Mutating a Minibinder Against Thioredoxin

The binder covered the surface around the Trp-Cys-Gly-Pro-Cys active-site motif of a Pseudomonadota thioredoxin, together with several neighbouring loops. All structures and outcomes described here were computed by a predictive model, not measured in an assay.

Target sequence: MNETLIIACPNCNQLNRVPKEKLAEGGKCGSCKSPLILKTPLALNQQSFDKHVLKSDLPILLDFWAPWCGPCKAMSPVLEEAASLLSNRIRVAKVNTEKEPALASKFNIRSIPTLAIFHKGKEIGRSAGAMPLAQLQQWINNTLGTVTN

Starting binder, 75 residues: QPPPHIDIRAVEIMRKIRAGEELTREEAEFFVRQYFLFPAPYSDDIEEKRRVRRRLEKQLGGEEAFDRELERVRQ

Co-folded model of the target and the binder:
Amino acid sequence: MNETLIIACPNCNQLNRVPKEKLAEGGKCGSCKSPLILKTPLALNQQSFDKHVLKSDLPILLDFWAPWCGPCKAMSPVLEEAASLLSNRIRVAKVNTEKEPALASKFNIRSIPTLAIFHKGKEIGRSAGAMPLAQLQQWINNTLGTVTN
Amino acid sequence: QPPPHIDIRAVEIMRKIRAGEELTREEAEFFVRQYFLFPAPYSDDIEEKRRVRRRLEKQLGGEEAFDRELERVRQ
Repeated sequence: MNETLIIACPNCNQLNRVPKEKLAEGGKCGSCKSPLILKTPLALNQQSFDKHVLKSDLPILLDFWAPWCGPCKAMSPVLEEAASLLSNRIRVAKVNTEKEPALASKFNIRSIPTLAIFHKGKEIGRSAGAMPLAQLQQWINNTLGTVTN
Repeated sequence: QPPPHIDIRAVEIMRKIRAGEELTREEAEFFVRQYFLFPAPYSDDIEEKRRVRRRLEKQLGGEEAFDRELERVRQ
């Protein structure tokens, strides 16, 4: 099956049309040549948000957080590990609600940390509060399962 | 037990504190609960905690007013 995906480059934000098979093999951005698969969390701002969340075919896990927030800081190592383990299946990204209050308002964020999963421009899951890696992985798998089937 | 989290209103209040902006009494009272009373982890930066406390004391009307508000919200 020759499925193509639209993937935003984590380095330059350029949208790339990539065959699904080539992405898994380590596809690179046509513009800046950086890898399209990122194994660490991506910081999003107002400028980059739409390309990665609304216009990209790769599922994305968003963490809405703030730098002084203790539970948010406890979540950071969990997200680092999830980004590495799940890099081919879901992009992990973070939105600093102190710097991006309009994004937090647009998505009705009531508490931090709040985790949300988007796929093909639609929010498909949301969870408030920090959680351990095993719980996060299970939640991601269950949430993406409702979409892939 | 609910997972650890902080009400989003605390983000705007902290922004105001860092910017030197005035807080309403309601904002100051709310933030005492969010920043000083939850056993969950605020930043471990003691100097930041002292600066924030001093700003709240000023907004609440002094050290005694702050201590009274802290005691009230513990109940």

In the starting model, the binder's N-terminal loop formed backbone hydrogen bonds with target Ile112 and Ala130. Its first helix lay against target Trp68, Thr97, Glu98 and Arg110, and a later loop bonded to the backbone of target Trp68 and Gly70. Each trial mutated the best binder so far, called the parent.

Trial 1. With R15L, binding was expected to stay level with the parent. Arg15, in the binder's first helix, had only grazed target Glu98, whereas leucine packed against Glu98 and Pro101. Binder Ile6 and Ala10 also gained contacts, but Ile6 lost target Pro71. The added packing brought no clear advantage, and the parent was kept.

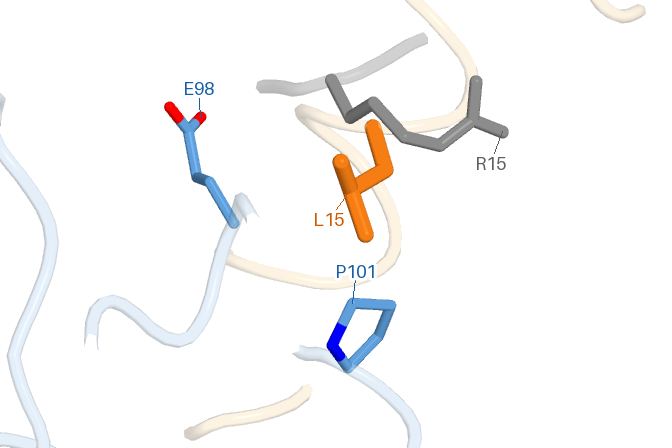
R15L beside target Glu98 and Pro101, with the old side chain gray, the new one orange and target residues blue. These views use one predicted model apiece and draw its polar contacts as dashes; the discussion ignores those that don't recur across predictions.

Trial 2. Introducing A10Q/V11E/R15M/Y42Q weakened predicted binding greatly. The model could no longer place the binder reliably. Binder Val11 had nestled among target Trp68, Thr97, Glu98 and Ile112, while the other three positions made only glancing contacts. A carboxylate in that partly hydrophobic site, next to an acidic residue, was a plausible cause, although it was not tested alone.

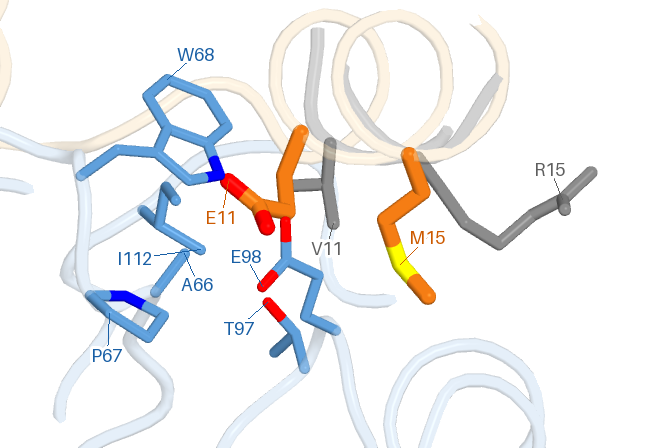
V11E and R15M laid onto the parent's pose, near target Trp68, Thr97, Glu98 and Ile112.

Trial 3. According to the model, P3R/A40V likely enhanced binding. Pro3, in the binder's N-terminal loop, had packed only on target Gly129. Arginine, long and rich in hydrogen-bond donors, bonded to target Ser127 and the backbone of Ala128, Gly129 and Ala130, and packed along Gly129 to Met131. Binder Val40 added packing on target Gly70 and Pro71, where alanine had made no lasting contact. Either mutation could have contributed, and the pair became the parent.

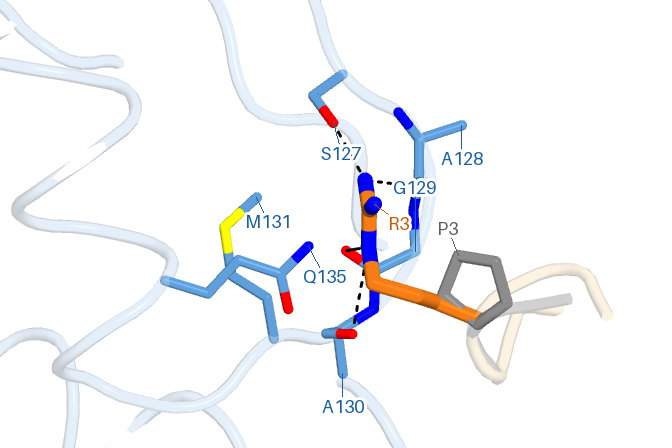
P3R beside target Ser127 to Met131 and Gln135.

Trial 4. For R3I/P4V/R15N/P41S, binding was expected to fall below the parent's. Binder Ile3 lost all the arginine's hydrogen bonds, and Val4 exchanged packing on target Pro71 for Gly129. Positions 4 and 41 kept their backbone bonds, and binder Asn15 made one to the backbone of target Glu98. The lost arginine network seemed the likeliest explanation.

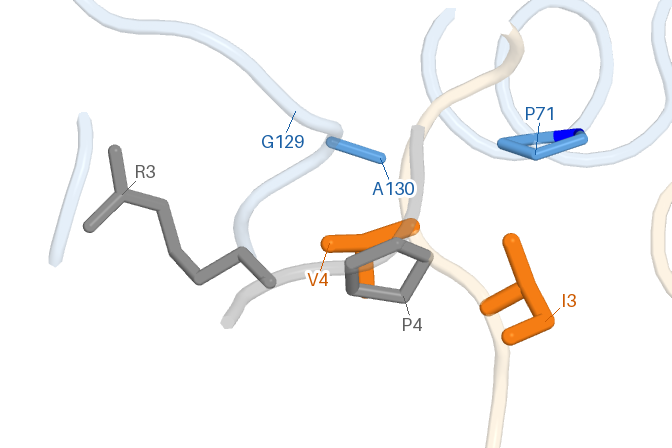
R3I and P4V near target Pro71, Gly129 and Ala130, with the old binder laid onto the new pose.

Trial 5. When R3E/P4E/I6V/E12I was introduced, predicted binding weakened. The two glutamates only brushed the target, giving up the hydrogen bonds of binder positions 3 and 4. The shorter Val6 retained target Trp68, Cys69 and the backbone bond to Ile112, but lost Pro71. Binder position 12 made no steady contact either way. Acidic side chains probably suited this loop poorly, since they could not donate bonds to the target's backbone carbonyls.

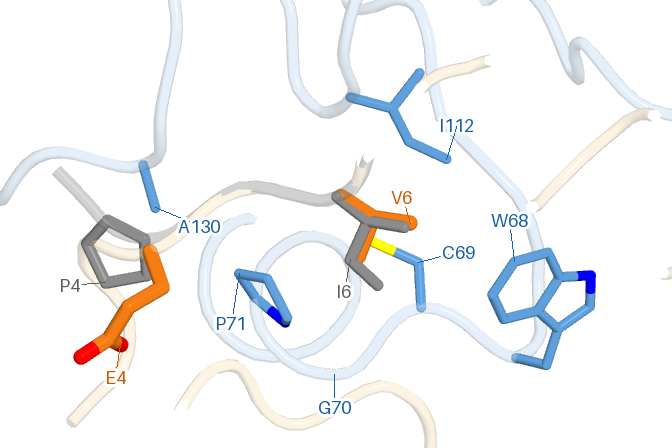
I6V and P4E near target Trp68, Cys69, Pro71, Ile112 and Ala130.

Trial 6. The model indicated that V11W/M14Q likely diminished binding severely. No dependable pose emerged. Tryptophan may have been too large for the site that held binder Val11, and glutamine put a polar amide where binder Met14 had rested on the ring of target Trp68. The two effects could not be separated.

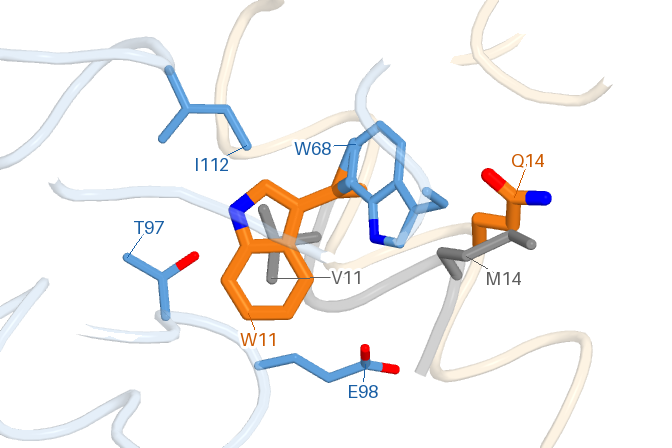
V11W and M14Q near target Trp68, Thr97, Glu98 and Ile112.

Trial 7. With R3P/D67N, binding was expected to decrease. The restored proline again reached only target Gly129, and binder Val40 lost its contact with target Pro71. Binder position 67, in the fourth helix, had no steady target contact before or after. This suggested that arginine had supplied much of the gain in trial 3.

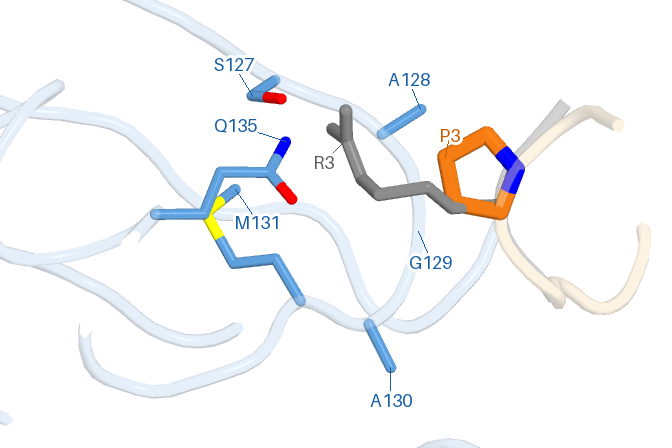
R3P beside target Ser127 to Met131 and Gln135.

Trial 8. Introducing V32M left predicted binding about the same. Neither valine nor methionine at this site in the binder's second helix made lasting contact with the target, consistent with the lack of effect. The parent was retained.

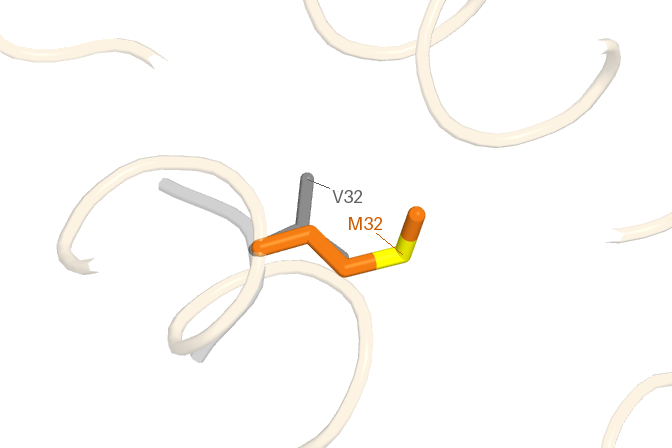
V32M, with no target residue close enough to be drawn.

Trial 9. By the model's account, P4N/A10K likely reduced binding sharply. The binder's position became uncertain. Binder Pro4 had packed on target Pro71 and bonded through its backbone to Ala130, and its ring may have stiffened the loop. Binder Ala10 had sat at the edge of target Trp68, where a long, charged lysine might not fit. Either change could have been responsible.

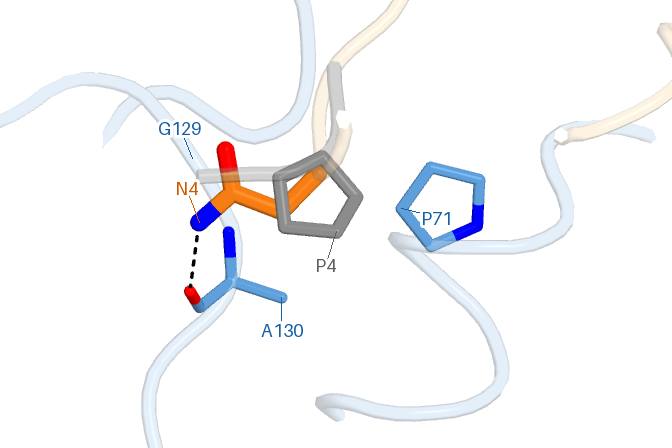
P4N near target Pro71, Gly129 and Ala130.

Trial 10. For R3K/A10G, weaker binding than the parent's was expected. Binder Lys3 kept the positive charge, the bond to target Ser127 and packing on Gly129, but lost the backbone hydrogen bonds. Binder Ile8, Val11 and Val40 each lost a contact too. A single amino group apparently could not replace the branched guanidinium, though glycine may also have loosened the first helix.

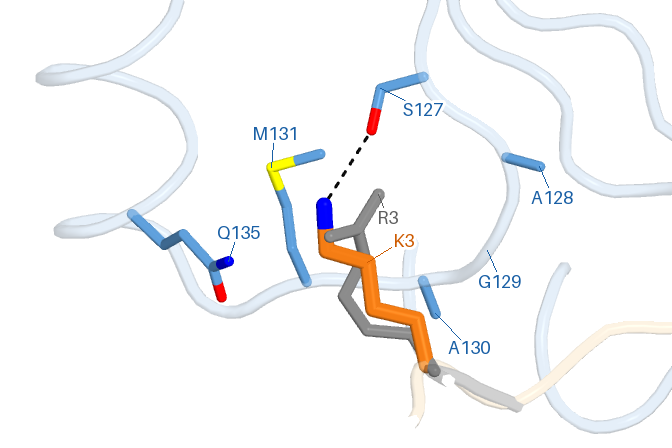
R3K beside target Ser127 to Met131 and Gln135.

Trial 11. When P41M was introduced, predicted binding improved. This binder loop position kept its backbone bond to target Gly70, and methionine added packing on Pro71, which binder Ile6 and Val40 no longer touched. Binder Ser43 regained the backbone bond to target Trp68 seen in the starting model. A flexible, nonpolar residue may have let the loop settle more closely over the active site. The variant became the parent.

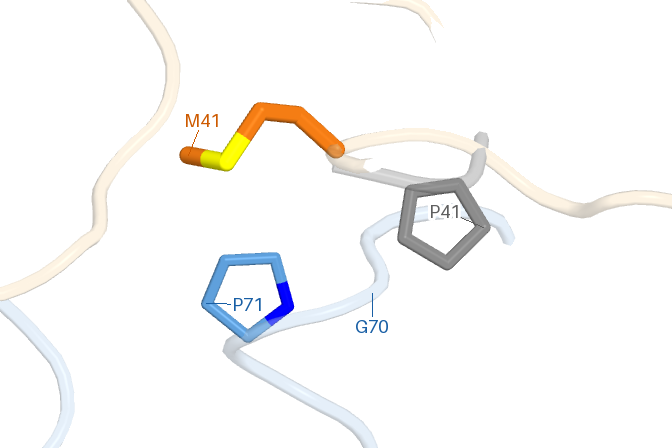
P41M beside target Gly70 and Pro71.

Trial 12. The model suggested that R3A likely diminished binding. Alanine retained packing on target Gly129 but lost the bonds to Ser127 and Ala128 and the contacts with Ala130 and Met131. As a single mutation, it isolated the predicted contribution of the binder's arginine side chain.

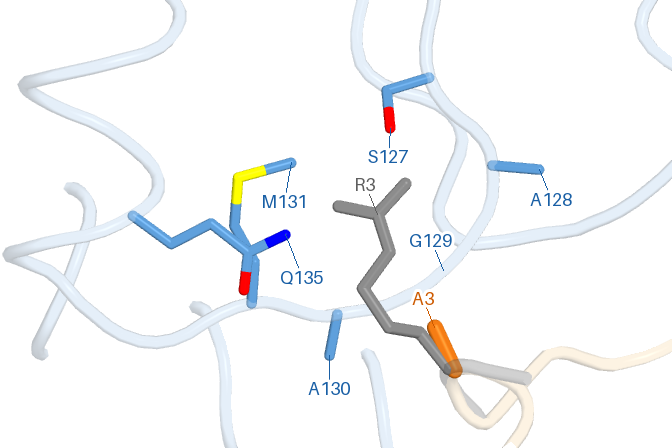
R3A beside target Ser127 to Met131 and Gln135.

Trial 13. With R18K/V32M/F38N/E48L, binding was expected to rise far above the parent's. Binder Lys18 preserved the salt bridge to target Glu98 but lost the arginine's packing on Trp68. Binder Met32 and Asn38 had no steady target contacts, and Leu48, in the third helix, grazed target Trp68 as glutamate had. The contacts did not explain so large a gain. V32M had been neutral in an earlier parent, but no mutation could be singled out, and all four were carried forward.

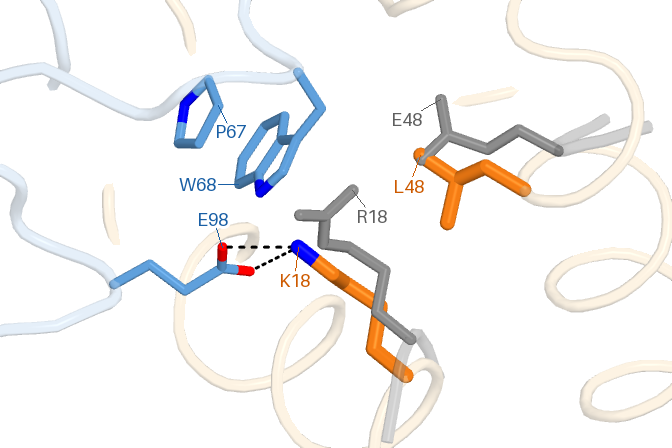
R18K and E48L near target Pro67, Trp68 and Glu98.

Trial 14. Introducing R3Q/Y42F weakened predicted binding. Binder Gln3 was left with packing and a backbone bond at target Ala130 alone, while binder Phe42 packed on target Trp68 as tyrosine had. The shorter, neutral glutamine probably accounted for the decline, although the missing tyrosine hydroxyl could have contributed.

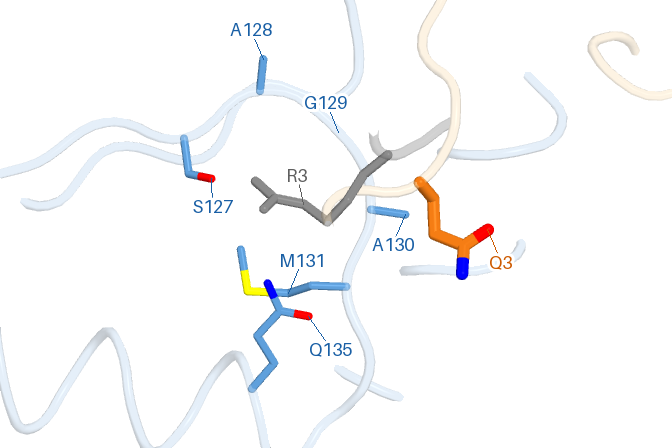
R3Q beside target Ser127 to Met131 and Gln135.

Trial 15. According to the model, R3E/M14L likely diminished binding greatly. Binder Glu3 packed on target Gly129 and Met131 but formed none of the arginine's hydrogen bonds. Binder Leu14 still contacted target Trp68. The lost bonds fitted the earlier results at position 3, but the branched leucine might have deepened the fall.

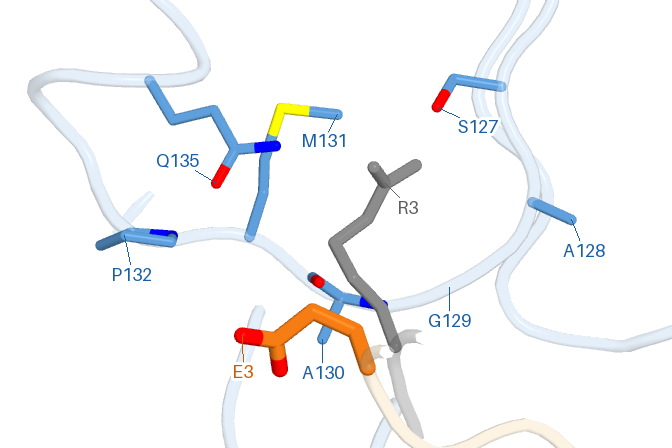
R3E beside target Ser127 to Pro132 and Gln135.

Trial 16. For R3E/V11I/M14F/L48I, binding was expected to drop far below the parent's. The model found no reliable arrangement of the two proteins. Besides removing the arginine, this variant enlarged two binder residues that packed on target Trp68 and reshaped a third nearby. Crowding was possible, but the presence of R3E prevented a verdict on the other three mutations.

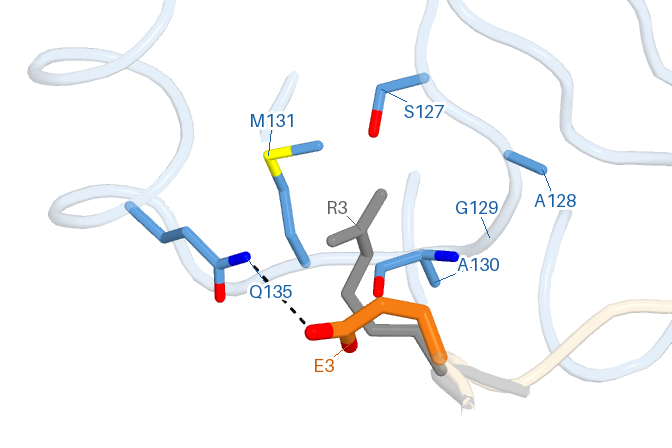
R3E near target Ser127 to Met131 and Gln135.

Trial 17. When V11A/Y42F was introduced, predicted binding weakened greatly. Binder Ala11 touched only target Trp68, losing Thr97, Glu98 and Ile112, whereas binder Phe42 again preserved its packing on Trp68. Y42F had been part of a smaller decline in trial 14, so the underfilled site at position 11 was the more probable cause.

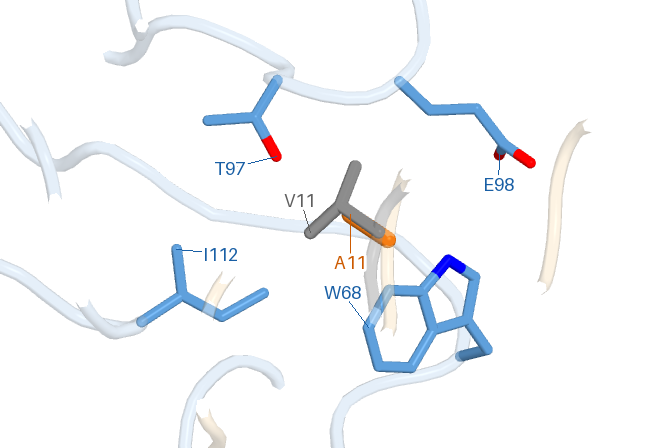
V11A near target Trp68, Thr97, Glu98 and Ile112.

The best design was the variant from trial 13, carrying P3R/R18K/V32M/F38N/A40V/P41M/E48L. Its interface was modelled with confidence, and its predicted binding was far better than that of the starting binder.

Final binder: QPRPHIDIRAVEIMRKIKAGEELTREEAEFFMRQYFLNPVMYSDDIELKRRVRRRLEKQLGGEEAFDRELERVRQ

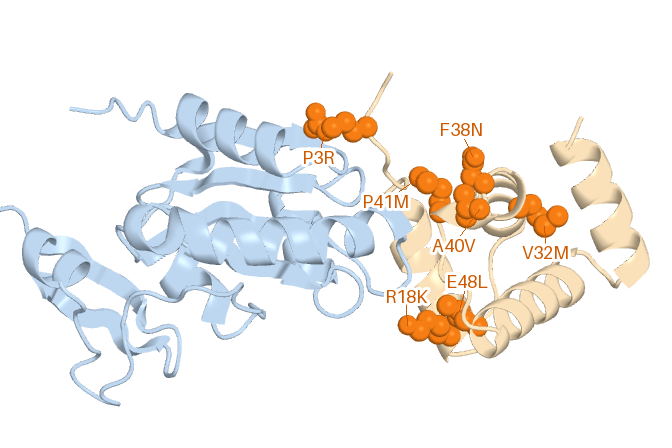
The whole final complex, with the target pale blue, the binder pale orange and side chains that differ from the start as orange spheres.

The predictions favored arginine at binder position 3, donating hydrogen bonds along target Ser127 to Ala130; every replacement tried belonged to a poorer variant. They also favored methionine over proline at binder position 41, against target Pro71. At binder position 11 they pointed to a compact hydrophobic residue, valine, between target Trp68, Thr97, Glu98 and Ile112, although that position was never changed alone.

The preferred design also kept binder Pro4, Ile6, Ile8 and Ser43, whose backbones bonded to target Ala130, Ile112, Arg110 and Trp68, respectively. Binder Met14 and Tyr42 supplied nonpolar packing on target Trp68, and a positive charge at binder position 18 paired with target Glu98. Met32, Asn38 and Leu48 were best retained with Lys18 as a set, since their shared gain remained unexplained. On the evidence of combined mutations, the changes to avoid were acidic residues at binder positions 3, 4 and 11, a much larger or smaller residue at 11, long polar side chains at 10, and the loss of Pro4 or Met14.